# A nanobody CDR3 at the surface of PqqD

The target, coenzyme PQQ synthesis protein D (PqqD) from Pseudonocardiaceae: MILRLHPEVSTVDTEEAMVLVDQRSGRSWQLNRTGAVLLRTMLAGHSTEEVANQLSHWCAVPRDQAVADVDELINRLRVAGLLTRA

The starting binder, a nanobody: QVQLVESGGGLVQAGGSLRLSCAASRRALLANYLAWFRQAPGKEREFVAKINNRDGSTTYGDSVKGRFTISRDNAEYLVYLQMDSLKPEDTAVYYCAAIETYRTESIIISTYYWGQGTQVTVSS

Modelled complex:
Amino acid sequence: MILRLHPEVSTVDTEEAMVLVDQRSGRSWQLNRTGAVLLRTMLAGHSTEEVANQLSHWCAVPRDQAVADVDELINRLRVAGLLTRA
Amino acid sequence: QVQLVESGGGLVQAGGSLRLSCAASRRALLANYLAWFRQAPGKEREFVAKINNRDGSTTYGDSVKGRFTISRDNAEYLVYLQMDSLKPEDTAVYYCAAIETYRTESIIISTYYWGQGTQVTVSS
């Protein structure tokens, strides 16, 4: 499945974070640097397995914990209405 | 629903004091933090103060430390910003916010819910 941001969601990157703004509601979300990189990697078309492997390597966490973290990120962004399907 | 309504803004002379209030819904009080931000014309929104809803600890922006105090009254569902020693550069629209933070071992996601804002103008 290819993930995309909703067209009305804008992003602002900083050195330590990414801010997502939903123009429909005015609400905003902030992801730390790790979450920002993972989201960008998934939006570039990488699978959740590839992203979880990257996270596990990068942060020295067990693979199953990395999978859970990636799944939770996607689920929270999807429930918030920030993602669409391609 | 997370609902936040600010009040108490107005015009005050430099060196004066003002207390802002934020009526926070019960849902907003379940957030990890309640906070105040401000936005002056032509500037980005700036962090002012936050209070941790679990343990009551407070954090302040450098420009207001020592002059402003955030507090809350859980029985009345209110969050306050006491502003003392006001300066013209404190002039801004002040926003109450609720911040929900989710953390895993590696990822932090913070959701910000904003009030409508209240104008504070400090004259010289």

The site has a strand face, running from target G26 to L31, and a helical face that includes T34, G35, L38, L55, C59 and residues from Q65 to R76. Loop residues N32 and V61 complete it. The nanobody meets it through CDR3 and the adjoining framework residue W114. Backbone hydrogen bonds pair binder residues 108, 110 and 112 with target N32, Q30 and S28, while the preceding part of CDR3 lies against the helices.

Numbering is sequential along each chain, not by an antibody scheme. Positions above 100 are the binder's, and lower ones are the target's unless stated otherwise. All structures and binding effects here are computed, not measured.

## Beside R27 and D69

The first variant, Y113K, is expected to hurt binding relative to the starting design, the initial running best. Y113 rests against target R27, whereas the lysine variant has no reliable placement on PqqD. Setting one positive charge beside another is a plausible cause.

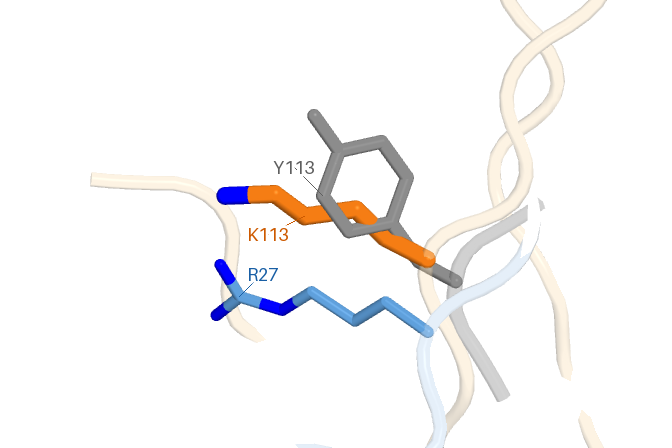
Y113K beside target R27, with the old side chain in gray, the new one in orange and target residues in blue. Only one of the repeated predictions is pictured each time, with dashes for its possible hydrogen bonds; a bond that most other predictions lack is treated as absent in the text.

T104Y is expected to hurt badly. The threonine touches target D69 and hydrogen-bonds to it. Tyrosine carries its hydroxyl at the end of a bulky ring, probably too far out to do the same, and the model finds no convincing complex.

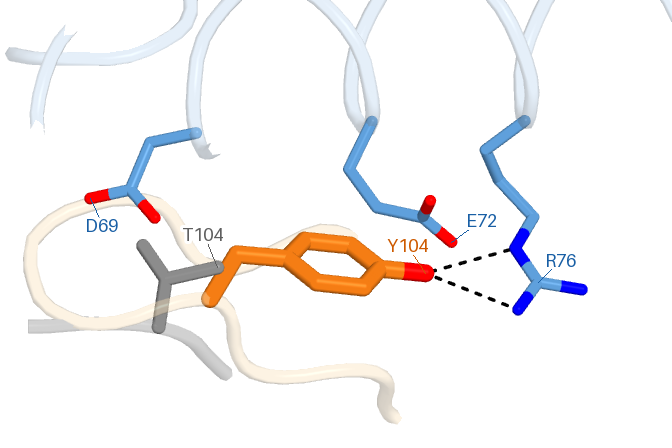
T104Y with target D69, E72 and R76.

Heavy damage is also expected from T104W. Tryptophan replaces the small hydroxyl partner of D69 with a still larger ring system, and again the binder's position is uncertain. Both results suggest that aromatic bulk is unwelcome here.

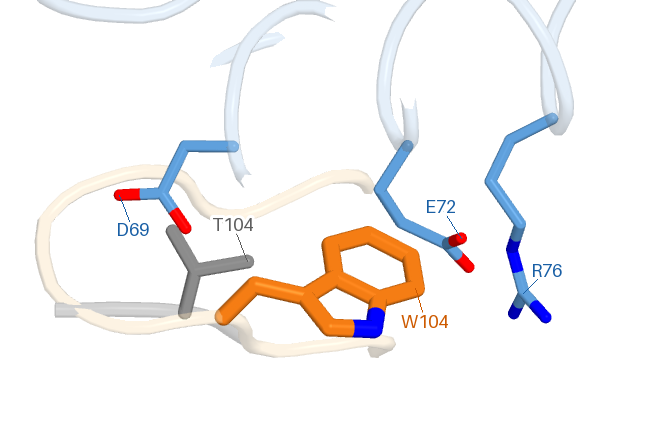
T104W near target D69, E72 and R76.

Together, T104E and S106P are expected to hurt severely. S106 touches target C59 and hydrogen-bonds to D69 and, through its backbone, to N32. Proline removes its hydroxyl and backbone NH, while glutamate at 104 brings a like charge toward D69. Either could explain why no dependable complex emerges.

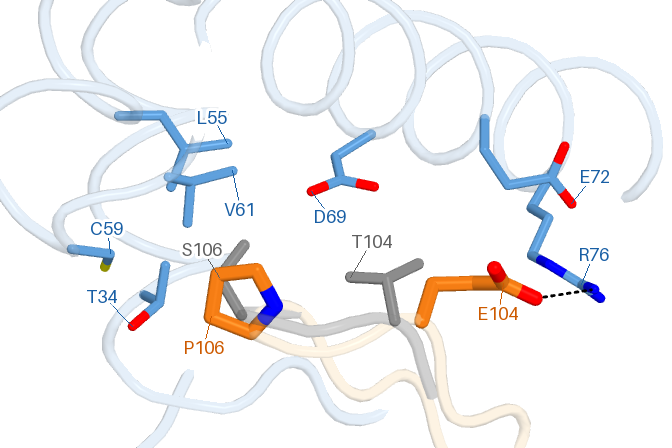
T104E and S106P among target T34, L55, C59, V61, D69, E72 and R76.

## The paired strand and the helical face

S110P is expected to hurt greatly. S110 pairs backbone to backbone with target Q30, and the variant cannot be docked with confidence. Proline cannot donate a backbone hydrogen bond and fits poorly within a paired strand, which likely accounts for the loss.

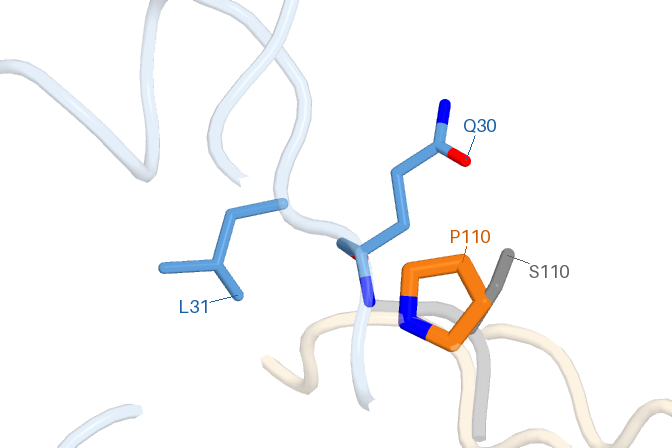
S110P laid onto the earlier design's pose, beside target Q30 and L31.

The pair I107P and Y112R is likewise expected to hurt a great deal, and yields no settled binding mode. I107 nestles against target G35, L38, D69 and L73, and Y112 pairs with the backbone of S28. Proline may distort the loop, and arginine adds positive charge along the strand bearing R27, but their effects cannot be separated.

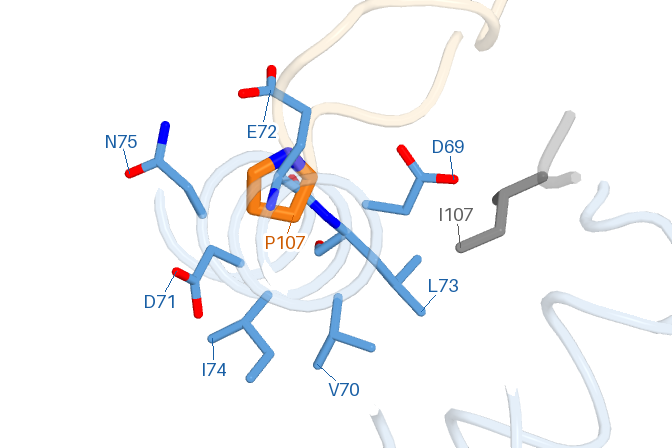
I107P laid onto the earlier design's pose, with target residues D69 to N75.

Combining I107V with I109N is expected to hurt sharply. I109 lies against target L31, L73 and R76, so the two isoleucines cover neighboring, largely nonpolar patches. Shortening one and making the other polar plausibly weakens that cover, and the resulting complex is poorly defined.

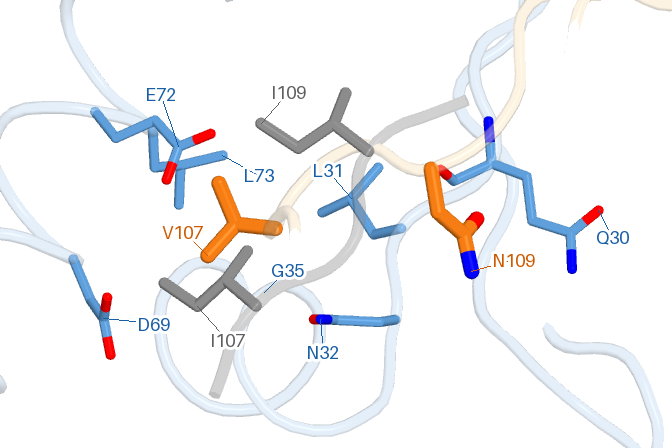
I107V and I109N with target Q30, L31, N32, G35, D69, E72 and L73.

S106R, I108L and I109K together are expected to do serious harm, with no trustworthy structure to inspect. The original I108 touches target N32 and hydrogen-bonds to it through the backbone. Leucine there is chemically conservative. The new charges are likelier suspects, especially a lysine where I109 meets two leucines and the positive R76.

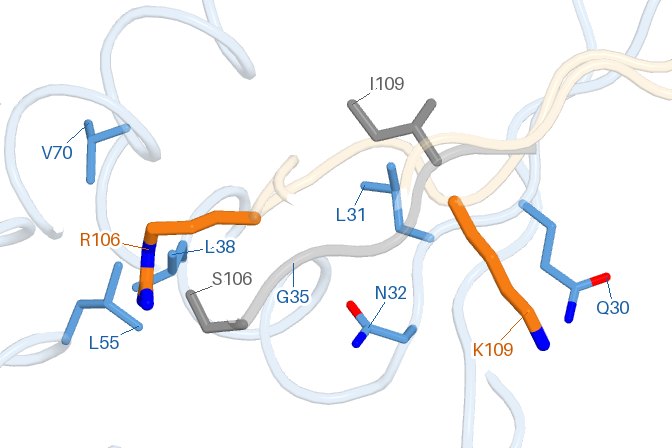
S106R and I109K laid onto the earlier design's pose, among target Q30, L31, N32, G35, L38, L55 and V70.

## Around D69, V61 and Q30

A variant carrying N32D in the binder's own CDR1, T101V and T104S is expected to help, and all three edits enter the running best. Binder positions 32 and 101 make no lasting target contact before or after. S104 keeps the hydrogen bond to D69 without threonine's packing against it.

Nearby, Y102 gains a hydrogen bond to D69 as S106 loses one. S106 reaches L55, I107 trades L73 for T34, and E105 leaves Q65. This mixed rearrangement does not reveal which edit supplies the benefit.

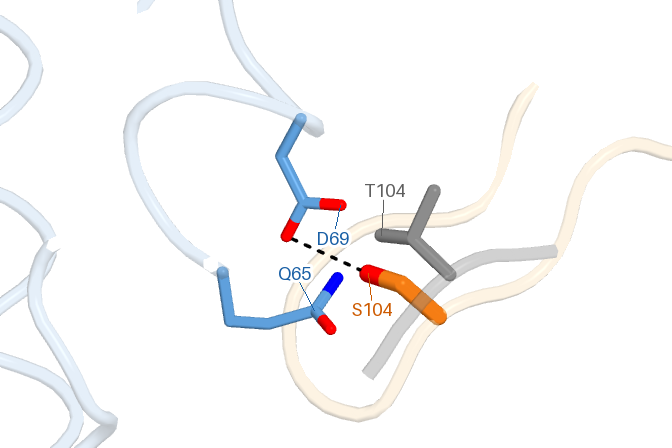
T104S with target Q65 and D69.

On this new background, S104D with Y112L is expected to hurt badly, and the binder's placement becomes unreliable. Aspartate sets a carboxylate where serine hydrogen-bonds to D69, inviting repulsion. Leucine could in principle retain the backbone pairing with S28, but it replaces a tyrosine that now also leans on that residue.

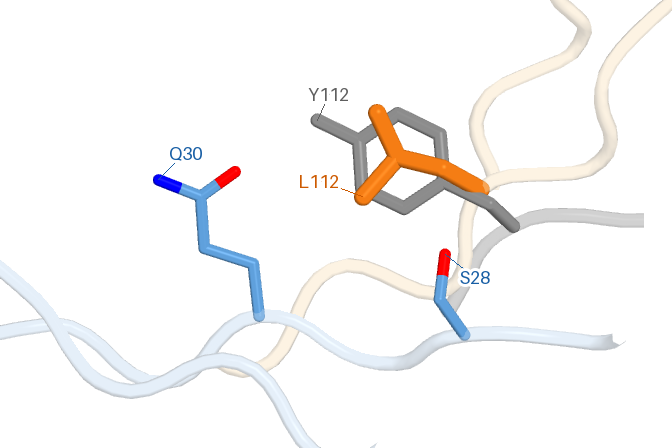
Y112L beside target S28 and Q30.

Y102L with S106N is also expected to hurt severely. Leucine gives up the ring lying against target E72 and R76 and cannot reproduce the tyrosine's hydrogen bond to D69. Asparagine puts a larger polar group beside the nonpolar L55 and C59. No credible complex is available to show which matters more.

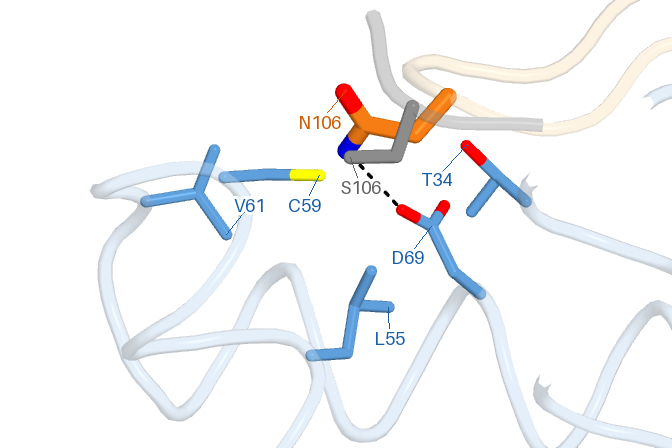
S106N among target T34, L55, C59, V61 and D69.

E105V and S110E are jointly expected to help, and both are carried forward. Position 105 shifts from touching target V61 as glutamate to touching Q65 as valine, while E110 preserves the backbone pairing with Q30. S106 regains its hydrogen bond to D69 as Y102 loses its own, and I107 returns to L73 while leaving D69. Removing a negative charge near the acidic D69 may contribute, though neither edit is tested alone.

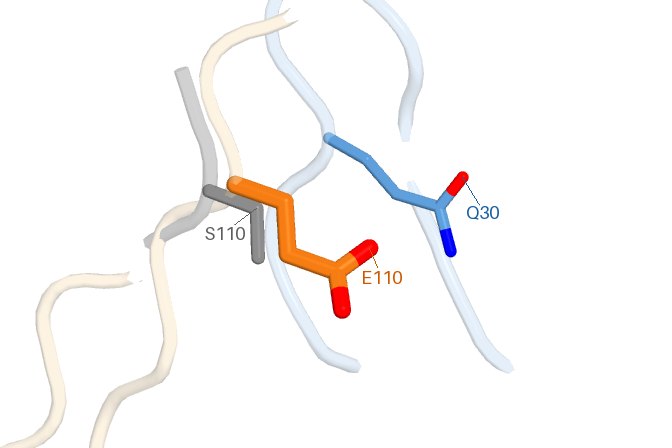
S110E beside target Q30.

## The pocket at L55 and the residues along CDR3

S106M is expected to help, and the variant becomes the running best. Serine touches target L55 and offers its hydroxyl to D69. Methionine gives up that side-chain bond, keeps the backbone bonds to N32 and D69, and extends among T34, L55, C59, V61, A66 and D69. Its neighbor I107 also picks up L38 and D69. The gain belongs to this single edit, probably because a long, flexible, nonpolar side chain fills a pocket that serine leaves mostly empty.

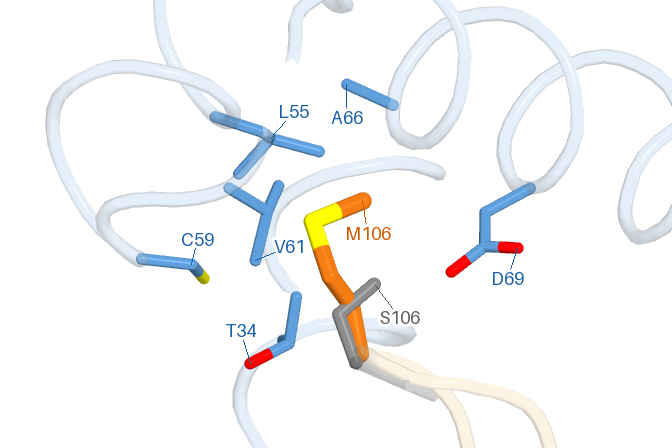
S106M among target T34, L55, C59, V61, A66 and D69.

The combination of S104I, I108L and Y112T is expected to hurt greatly, leaving the complex unresolved. Isoleucine removes the hydroxyl that bonds to D69, and the other edits change residues paired with N32 and S28. The lost hydroxyl fits the earlier results at 104, but this variant cannot single it out.

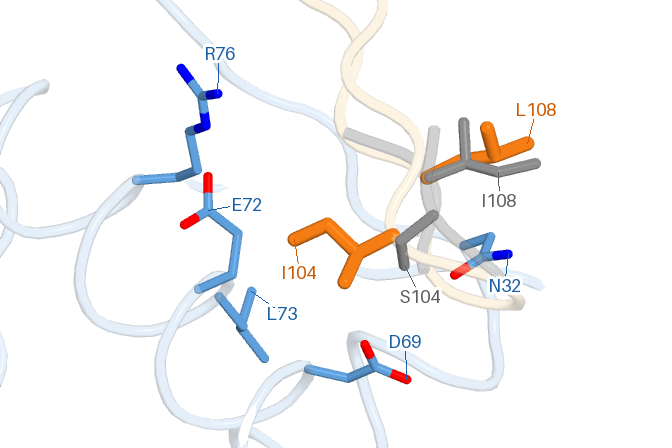
S104I and I108L with target N32, D69, E72, L73 and R76.

I108V is expected to make little difference, so the running best keeps isoleucine. Valine touches target N32 and makes the same backbone hydrogen bonds. Both residues are β-branched and suit an extended strand, so isoleucine's extra carbon appears dispensable.

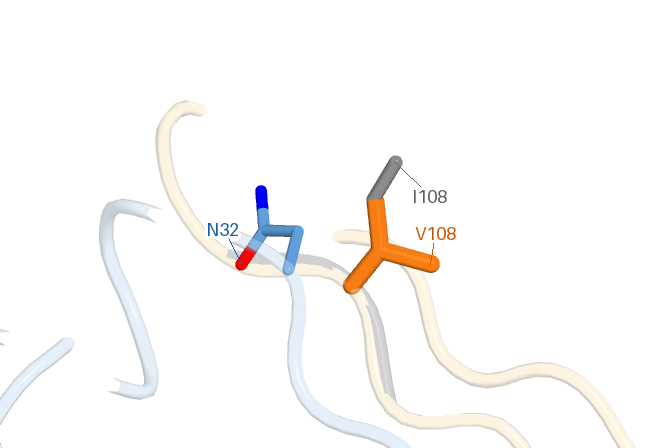
I108V beside target N32.

Substantial harm is expected from Y102L, M106A and Y113F together. L102 still meets E72 and R76, and F113 still rests on R27. A106, however, retains only the contact with C59 and the backbone bond to N32. The emptied pocket is the most visible change and the likeliest cause, although the other edits may contribute.

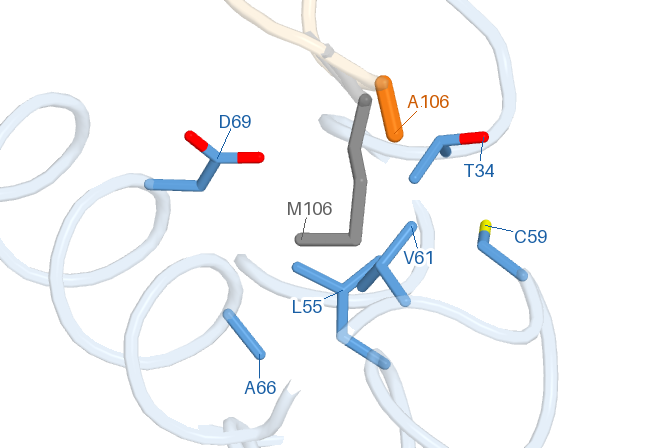
M106A among target T34, L55, C59, V61, A66 and D69.

On its own, I107V is expected to be about neutral and is not adopted. Valine keeps the contact with target G35 but withdraws from L38, D69 and L73, while the V105 backbone gains a hydrogen bond to D69. This tolerance points toward I109N as the trouble in the earlier pair, though the background has since changed.

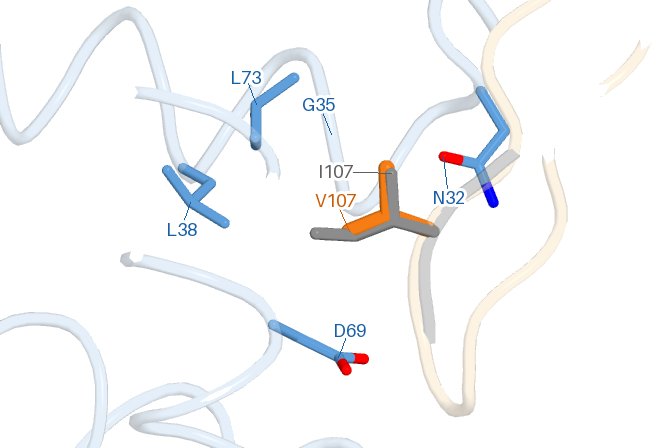
I107V with target N32, G35, L38, D69 and L73.

## The strand from R27 to L31

Y113E is expected neither to help nor to hurt appreciably, and tyrosine stays. Glutamate maintains the contact with target R27 and adds a salt bridge, which may only compensate for the lost ring. Set beside Y113K, this suggests that the position tolerates negative charge better than positive.

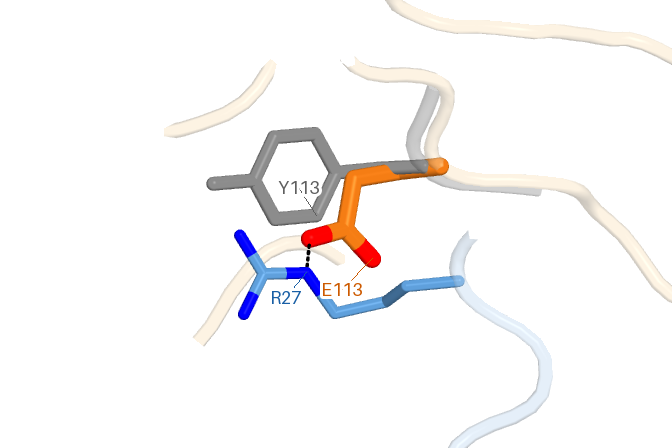
Y113E beside target R27.

I109M, E110Y and T111F in combination are expected to hurt heavily. M109 keeps L31 and R76 but exchanges L73 for W29. Y110 retains the backbone pairing with Q30 and adds packing against it. F111 touches R27 and W29 but lacks threonine's hydrogen bond to W29.

Elsewhere, Y102 loses E72 and M106 loses A66, while V105 gains a backbone bond to D69. The larger side chains may shift CDR3 on the helical face, so that the added contacts fail to repay those lost.

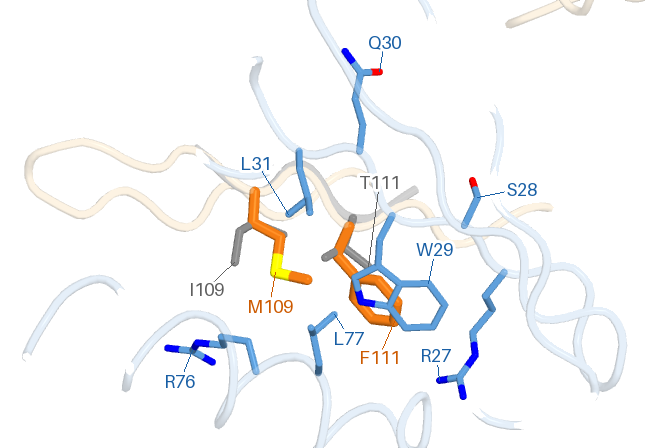
I109M and T111F with target residues R27 to L31, R76 and L77.

## What PqqD asks of a binder

The best design overall is the S106M variant, which carries the binder edits N32D, T101V, T104S, E105V, S106M and S110E. Its modelled interface is confident, and it is predicted to bind far better than the starting design.

Its sequence: QVQLVESGGGLVQAGGSLRLSCAASRRALLADYLAWFRQAPGKEREFVAKINNRDGSTTYGDSVKGRFTISRDNAEYLVYLQMDSLKPEDTAVYYCAAIEVYRSVMIIIETYYWGQGTQVTVSS

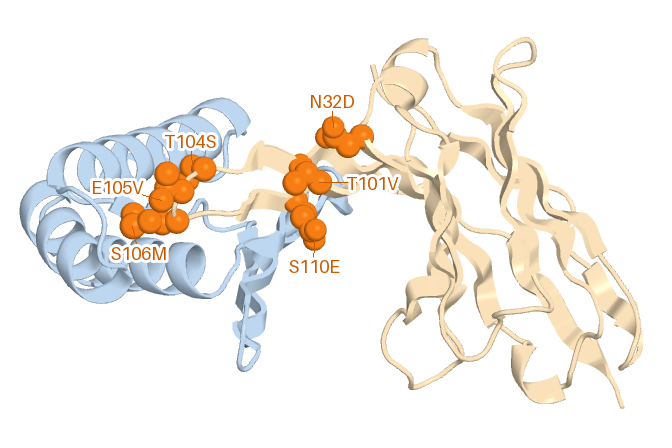
The final complex, with the target in pale blue, the binder in pale orange and side chains that differ from the start as orange spheres.

The predictions favor an extended CDR3 whose backbone at 108, 110 and 112 pairs with target N32, Q30 and S28, flanked by hydrogen bonds from T111 to W29 and from W114 to S28. Serine and glutamate both fit at 110, whereas proline is strongly disfavored.

On the helical face, they favor methionine at 106 to fill the pocket around L55, C59 and V61, the clearest gain from a single edit. Position 104 suits a small hydroxyl side chain facing D69. Aromatic rings there are expected to hurt, as is every combination placing an acid or isoleucine there. Isoleucine or valine serves at 107 and 108. I109, Y102 and Y112 are best retained, although their replacements appear only alongside other edits, as does the adopted V105.

Beside R27, position 113 accepts tyrosine or glutamate. The predictions argue against lysine there, against proline in the contacting stretch and, more tentatively, against polar or charged side chains at 109.